The target is a Fido domain-containing protein from Bacillales.

Target sequence: MVYYLTAEEIIFIHYTVMEMYDDAEQAGIQFPDKFAWMLERPKTKLFGEEQFPSIIEKACCYYHSITTGHIFHNGNKRTALTVFVTFLDLNGYEFTMTNKEAEDFTVYLVEDAKFRGNDCIQHLAHELESYIRPIQKRKE

Starting antibody Fv, with heavy (HC) and light (LC) chains each numbered sequentially: VH: QVQLVQSGAEVKKPGASVKVSCKAFGYGSTLYFHHWVRQAPGQGLEWVGWIFDFWGMARYAQKFQGRVTMTRDTSISTAYMELSRLRSDDTAVYYCARQPLLPRFALDSWGQGTMVTVSS VL: DIQMTQSPSSVSASVGDRVTIACQASQYIGDNLNWYQQRPGKAPQLLIYAGSKLQSGVPSRFSGSGSGTDFTLTINSLQPEDFATYYCQQMRPKPSTFGGGTKLEIK

Predicted complex (target, then binder):
Amino acid sequence: MVYYLTAEEIIFIHYTVMEMYDDAEQAGIQFPDKFAWMLERPKTKLFGEEQFPSIIEKACCYYHSITTGHIFHNGNKRTALTVFVTFLDLNGYEFTMTNKEAEDFTVYLVEDAKFRGNDCIQHLAHELESYIRPIQKRKE
Amino acid sequence: QVQLVQSGAEVKKPGASVKVSCKAFGYGSTLYFHHWVRQAPGQGLEWVGWIFDFWGMARYAQKFQGRVTMTRDTSISTAYMELSRLRSDDTAVYYCARQPLLPRFALDSWGQGTMVTVSS
Amino acid sequence: DIQMTQSPSSVSASVGDRVTIACQASQYIGDNLNWYQQRPGKAPQLLIYAGSKLQSGVPSRFSGSGSGTDFTLTINSLQPEDFATYYCQQMRPKPSTFGGGTKLEIK
């Protein structure tokens, strides 16, 4: 069973990220219709078939939509990455990129044309899958 | 059920530095803030700062700017606070406390505290 | 920075009494107010978050109320284990600050 993030959880993450960087006055949803679509995108079905069946593809839906959609007034890249990692964690996966690598990848995601086409989520998931693994048990 | 275990008591001379560790058990996520809160003998609680483990971003109370550094090592689930140029009024118990990213702004787990004594 | 003013600074009461502790913020903080209990020699423990929400495992005799700038912690039917110091804390919008504490002594 997949845990999908709620609107309230994503807004909370966004505001928290903005406060971390002392940018809270620039927080908020810029495009409400794009925000609503972002919430539903990972659940997309066509003719009863999930379009994004894997956890990795669903996480990429959040990451891509927030990063490229300019959903918030500001902080879209940082919000997108934090939402992405949070979704993975809630569904039993960890993201193994360093913070520097993840920041650089987010810029690449925004700038590279391969992430603009019909298969953008599949391209994104393919590039990220080697950095995503099940959460391992930790010694206590 | 998160347990936070801090490093042992320290005795330091004025002008020295101290580095306190806080190891988390029972959950390995980086989606937490580690806060540091100190309490001088017989006094109330004083917020020192926080670090968000995922980003490594830290923010400090203005009173400690330039003297405190908060870091973490996510591979061993450990947060650190280093306080430099110690003076006698830095004598206190230093607590680490954890705030989850979701769903609340509250310190829901606390370490046992680390006594730091600064004396000549 | 936001100042958090607690009153009273201490209170003596008997087992079974009802005690009310006040906390006032120097500016609007919505419901972003937490209450902690600290028993002697121990780390603080979360009692109440978001002004009024009871932390898991905390007895129902504890309750929080208020919003904006004025907040109250109420302890109904005091028990011997409630001997402790109580702190309020705001965590947003600015760097976190604590109230000065209220020491509850049980007669």

All structures and effects on binding here are computational predictions, not measurements.

## Candidate 1: HC 50 and 55

From what the model says, HC Trp50→Leu + HC Trp55→Ser likely leaves binding about the same. Leu50 still rests against target Met20, as tryptophan does. Ser55 gives up packing on target Met20 and Leu81, and both HC 54 and 55 lose their backbone hydrogen bonds to target Asn99. The contacts don't explain why this costs so little. The starting design remains the incumbent, the best so far and the basis for the next candidate.

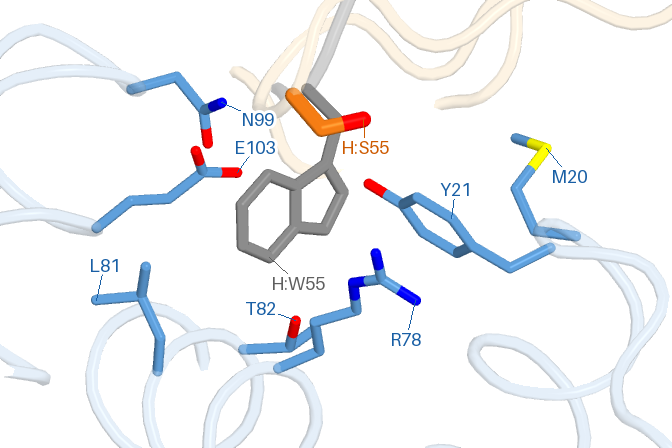
HC Trp55→Ser near target Met20, Leu81 and Asn99, with the old side chain gray, the new one orange and target residues blue. Here and below, any dashes link polar atoms that lie close in one sampled model; a bond that most other predictions lack is treated as absent in the text.

## Candidate 2: HC 54 and 103

Should the binder carry HC Phe54→Ile + HC Pro103→Trp, its predicted affinity falls sharply. Ile54 keeps target Val85, trades Leu81 for Thr82 and loses the backbone hydrogen bond to Asn99. Pro103 has no steady contact, and Trp103 only grazes target Glu9 and Phe12, while neighboring HC Leu102 comes off Phe12. Removing proline may reshape CDR-H3, but either substitution could be responsible. Both are dropped.

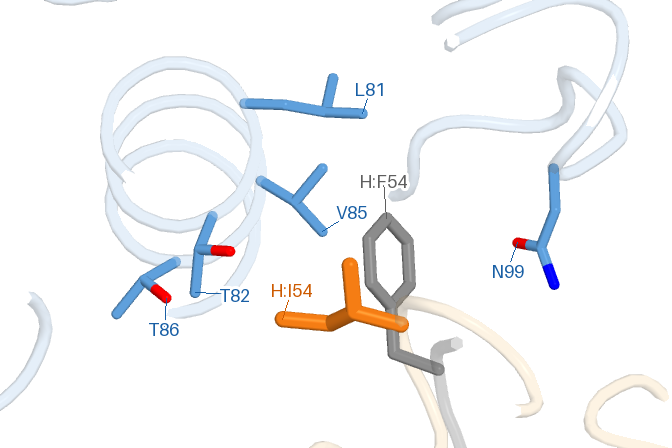
HC Phe54→Ile near target Leu81, Thr82, Val85 and Asn99.

## Candidate 3: HC 31

The prediction for HC Leu31→Val is that it makes the antibody bind better. Valine packs against the same target residues as leucine: Val85, Thr86 and Asp89. Shorter and beta-branched, it may fit between CDR-H1 and this helix more comfortably. Elsewhere, HC Gly26 and Ser77 gain hydrogen bonds to target Arg138, while HC Trp55 leaves target Met20. This becomes the incumbent.

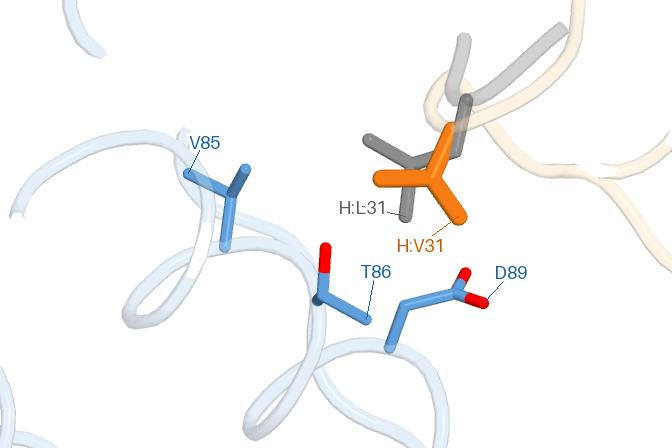
HC Leu31→Val beside target Val85, Thr86 and Asp89.

## Candidate 4: HC 26, 33, 52 and 59

According to the model, HC Gly26→Asn + HC Phe33→Arg + HC Phe52→Val + HC Arg59→Ile likely weakens binding a great deal. Phe33 packs against target Thr16 and Met20, which Arg33 only brushes, though Val52 keeps Met20. Ile59 loses arginine's salt bridge to target Asp22 and its hydrogen bond to the Met20 backbone. The pose shifts, and the backbone of HC 26 pairs with target Gln136 instead of Arg138. Putting charge beside a greasy methionine while removing a charge pair is a plausible cause. The incumbent stays.

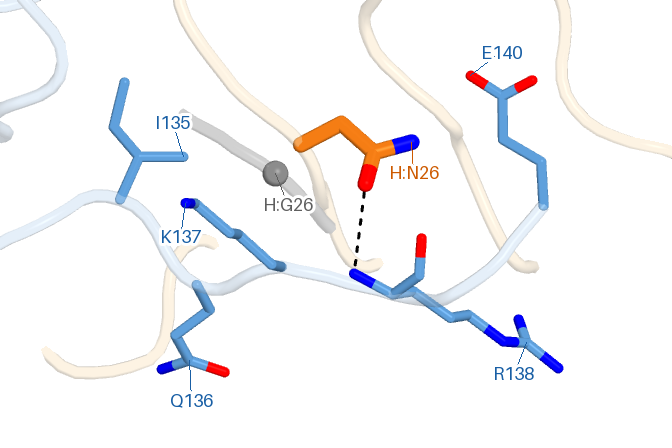
HC Gly26→Asn near target Gln136 and Arg138, with the old binder laid onto the new pose.

## Candidate 5: HC 29 and LC 92

Should the binder carry HC Ser29→Trp + LC Arg92→Asp, its affinity is expected to hold roughly steady. Ser29's hydrogen bond to target Asp89 and Arg92's salt bridge to target Glu19 both disappear, and neither replacement finds a lasting partner. However, the HC Gly28 backbone picks up Asp89 and HC Trp55 returns to target Met20, which may compensate. Neither substitution is kept.

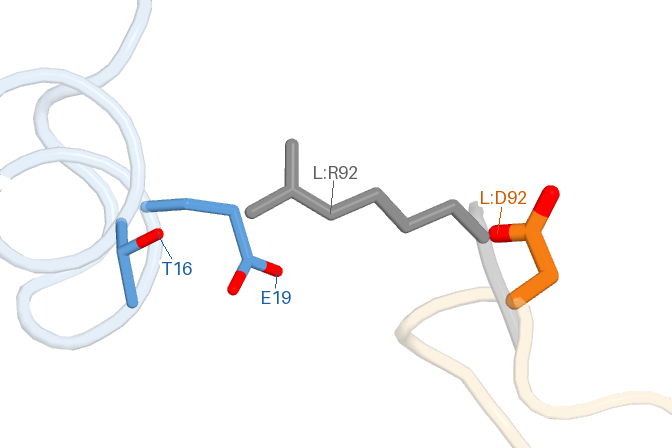
LC Arg92→Asp near target Thr16 and Glu19.

## Candidate 6: HC 105

The computed call on HC Phe105→Trp is that the antibody binds much as before. The larger ring keeps target Phe12 and reaches Thr16 too. LC Lys94 gains a salt bridge to target Asp22, while HC Tyr27 loses target Ile135. This part of CDR-H3 seems to have room for bulk without rewarding it, and Phe105 stays.

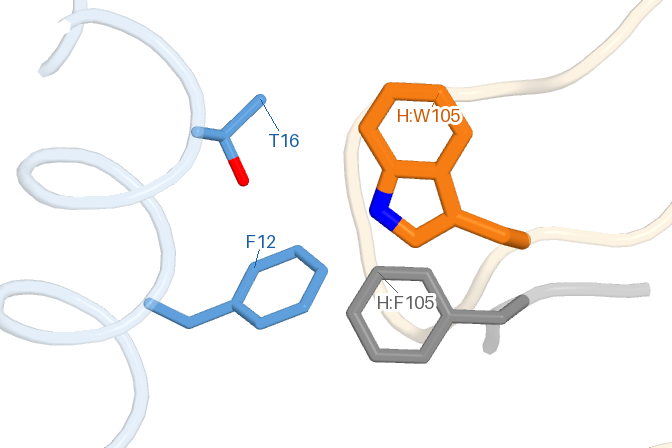
HC Phe105→Trp beside target Phe12 and Thr16.

## Candidate 7: HC 55, 57 and 59, and LC 94

Going by the model, HC Trp55→Tyr + HC Met57→Phe + HC Arg59→Val + LC Lys94→Tyr likely diminishes binding severely. Tyr55 retains the hydrogen bond to target Thr82 but loses Leu81, and Phe57 holds target Met20 but loses Tyr21. Val59 cannot replace arginine's polar links to target Met20 and Asp22, and LC Tyr94 lets go of target Glu19. As in candidate 4, losing Arg59 is a suspect, though it is not isolated. All four are discarded.

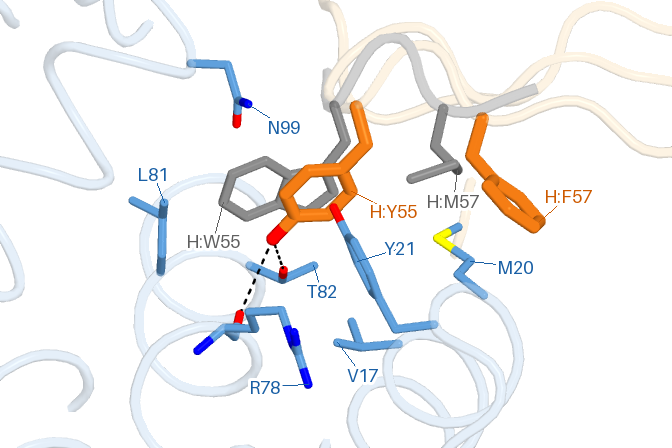
HC Trp55→Tyr + HC Met57→Phe near target Met20, Tyr21, Leu81 and Thr82.

## Candidate 8: HC 29, 52 and 54, and LC 92

If the binder carries HC Ser29→Phe + HC Phe52→Tyr + HC Phe54→Tyr + LC Arg92→Gly, its modelled affinity drops steeply. HC 29 and LC 92 lose target Asp89 and Glu19, respectively. Candidate 5 tolerates those losses, which casts some suspicion on the new tyrosines. Tyr52 still meets target Met20, while Tyr54 keeps target Val85, loses Phe95 and gains a backbone hydrogen bond to Asn99 as HC Trp55 loses its own. The hydroxyls may suit these nonpolar contacts poorly. The incumbent stands.

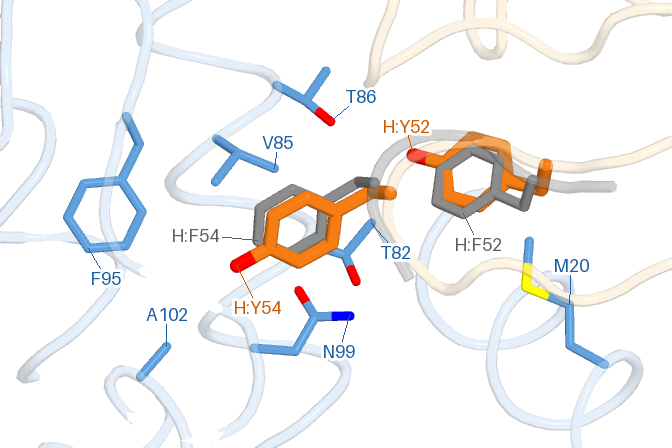
HC Phe54→Tyr + HC Phe52→Tyr near target Met20, Val85, Phe95 and Asn99.

## Candidate 9: HC 102

For HC Leu102→Phe, the prediction is weaker binding. Leucine sits among target Glu9, Phe12, Ile13 and Thr86. Phenylalanine keeps all of these and adds Leu5 and Leu90, while HC Ser77 loses its hydrogen bond to target Arg138. The local contacts don't explain the decline, though a rigid ring may fit less well despite reaching further. Leucine stays.

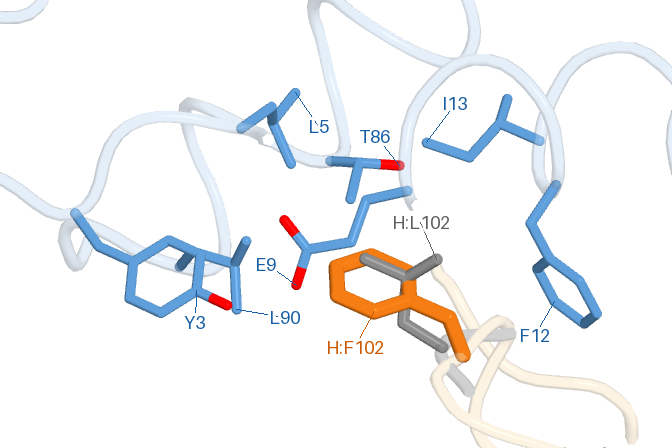
HC Leu102→Phe among target Leu5, Glu9, Phe12, Ile13, Thr86 and Leu90.

## Candidate 10: HC 27 and 101

From what the model says, HC Tyr27→Gln + HC Leu101→Glu likely reduces binding greatly. In the incumbent, Tyr27 lies against target Ile135, and Leu101 against target Ile13 and Thr16. The variant cannot be placed reliably on the target, so its contacts are unknown. Making two packing residues much more polar could account for that. Neither is carried forward.

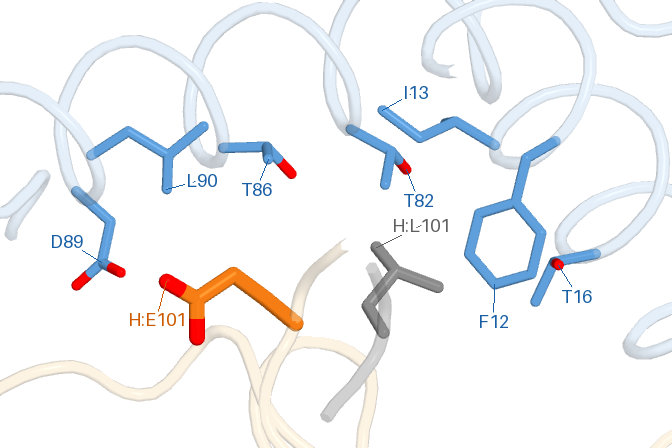
HC Leu101→Glu with target Phe12, Ile13, Thr16 and Thr86.

## Candidate 11: HC 57 and LC 94

Should the binder carry HC Met57→Val + LC Lys94→Arg, its predicted affinity rises. Val57 covers target Met20 and Tyr21 as methionine does, and HC Trp55 now reaches Tyr21 too, perhaps because valine leaves more room. LC Arg94 only skims target Glu19, where lysine packs, and HC Trp50 loses Met20. Neither substitution can claim the gain alone, and both enter the incumbent.

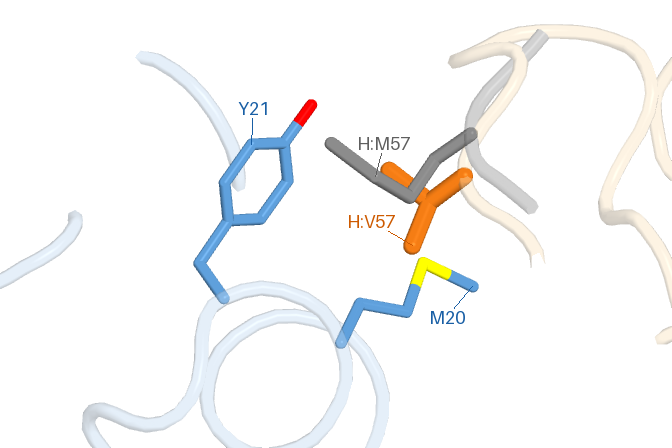
HC Met57→Val beside target Met20 and Tyr21.

## Candidate 12: HC 55 and LC 93

The computed verdict on HC Trp55→Phe + LC Pro93→Val is that the antibody binds less well. Trp55 now spans target Tyr21, Arg78, Leu81, Asn99 and Glu103 and hydrogen bonds to Thr82. Phenylalanine, smaller and lacking the indole NH, retains only Tyr21 and Arg78. LC 93 has no stable target contact either way, so HC 55 is the likelier cause. The pair is set aside.

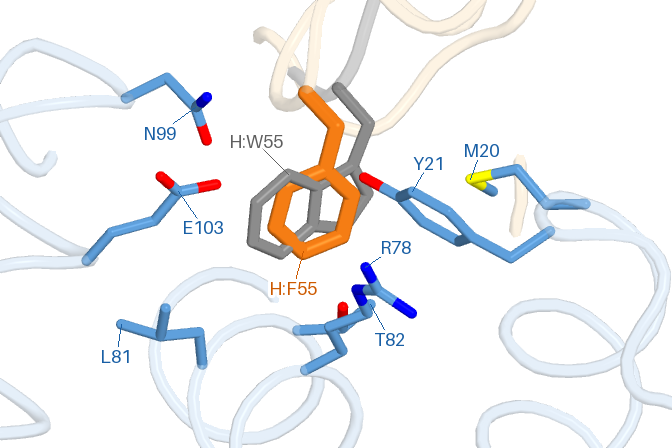
HC Trp55→Phe among target Tyr21, Arg78, Leu81, Thr82, Asn99 and Glu103.

## Candidate 13: HC 33, 58 and 105, and LC 93

By the model's account, HC Phe33→Tyr + HC Ala58→Thr + HC Phe105→Gln + LC Pro93→Val likely enhances binding. Tyr33 preserves the packing against target Met20, while Gln105 keeps only a glancing contact with target Phe12. HC 58 and LC 93 make no steady contact before or after. The benefit may be indirect: HC Phe54 settles against target Asn99, and LC Arg94 forms a salt bridge with target Glu19, possibly helped by losing the adjacent proline. All four join the incumbent, their separate contributions unresolved.

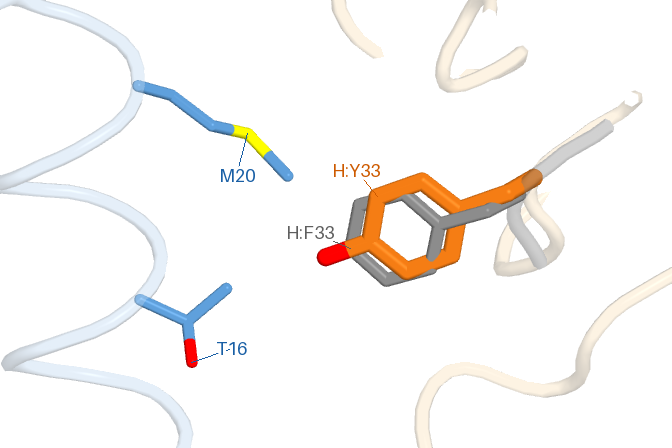
HC Phe33→Tyr beside target Thr16 and Met20.

## Candidate 14: HC 29 and 33

With HC Ser29→Glu + HC Tyr33→Gly, affinity is expected to fall a long way. Glu29 gains a backbone hydrogen bond to target Arg138 but loses serine's bond to Asp89 while staying against it, putting two acids together. Gly33 has no side chain to cover target Met20. HC Val31 also loses target Thr86, and HC Trp55 loses target Tyr21. Repulsion and a packing gap may both contribute. The incumbent is unchanged.

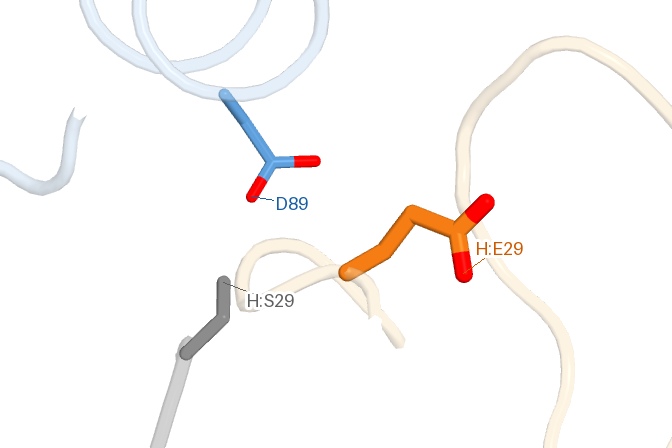
HC Ser29→Glu beside target Asp89, with the old binder laid onto the new pose.

## Candidate 15: HC 101

The prediction for HC Leu101→Glu alone is that it makes the antibody bind worse. Leucine here only brushes target Phe12, Ile13, Thr16, Thr82 and Thr86, whereas glutamate hydrogen bonds to Thr16. That bond probably fails to repay the cost of stripping water from a carboxylate, which would also fit candidate 10. Leucine is retained.

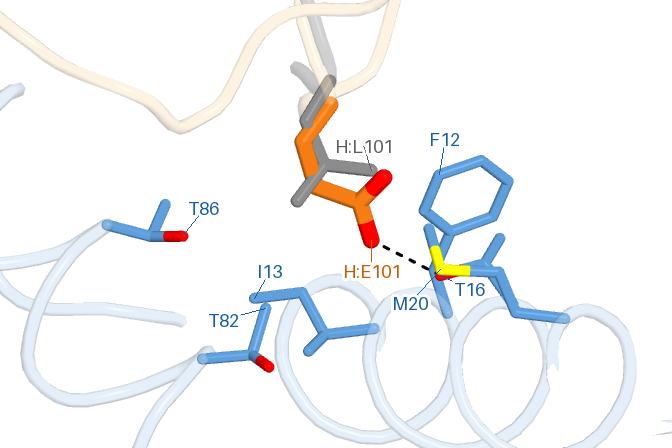
HC Leu101→Glu near target Phe12, Ile13, Thr16, Thr82 and Thr86.

## The resulting design

Candidate 13 is the best overall, with a confidently modelled interface and far better predicted binding than the start. It carries HC Leu31→Val + HC Phe33→Tyr + HC Met57→Val + HC Ala58→Thr + HC Phe105→Gln + LC Pro93→Val + LC Lys94→Arg.

Final sequence: VH: QVQLVQSGAEVKKPGASVKVSCKAFGYGSTVYYHHWVRQAPGQGLEWVGWIFDFWGVTRYAQKFQGRVTMTRDTSISTAYMELSRLRSDDTAVYYCARQPLLPRQALDSWGQGTMVTVSS VL: DIQMTQSPSSVSASVGDRVTIACQASQYIGDNLNWYQQRPGKAPQLLIYAGSKLQSGVPSRFSGSGSGTDFTLTINSLQPEDFATYYCQQMRVRPSTFGGGTKLEIK

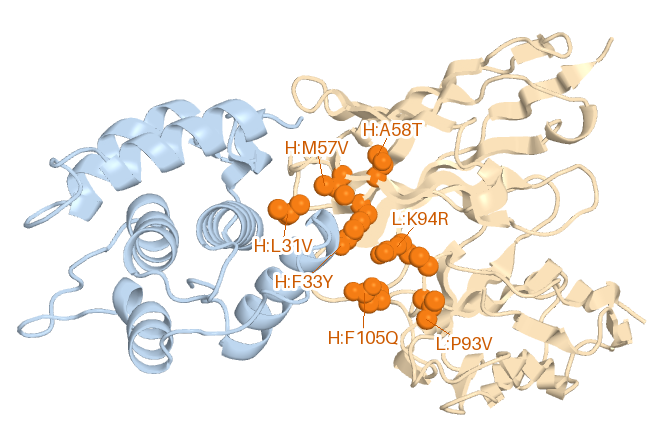
The final complex, with the target pale blue, the binder pale orange and side chains that differ from the start as orange spheres.

## What this target wants

The predictions favor modestly sized aliphatic side chains against the target's helices: valine at HC 31 on Val85, Thr86 and Asp89, valine at HC 57 on Met20 and Tyr21, and leucine at HC 102 on Glu9, Phe12, Ile13 and Thr86. Of the gains, only Val31 is isolated.

The favored design also covers target Met20 with aromatic rings at HC 33 and 52, and target Val85 and Asn99 with HC Phe54. HC Trp55 bridges target Tyr21, Leu81, Thr82 and Asn99, though serine's early tolerance alongside HC Leu50 suggests its importance depends on context. Arginines at HC 59 and LC 94 pair with target Asp22 and Glu19, respectively. HC Tyr27 and Ser29 hydrogen bond to target Asp89, but Ser29 appears replaceable, as does the ring at HC 105.

The clearest things to avoid in these predictions are glutamate at HC 101 and phenylalanine at HC 102, even though each adds contacts. Combined substitutions also argue, less directly, against removing the ring at HC 33, replacing HC Phe52, Phe54 or Arg59, and placing an acid beside target Asp89.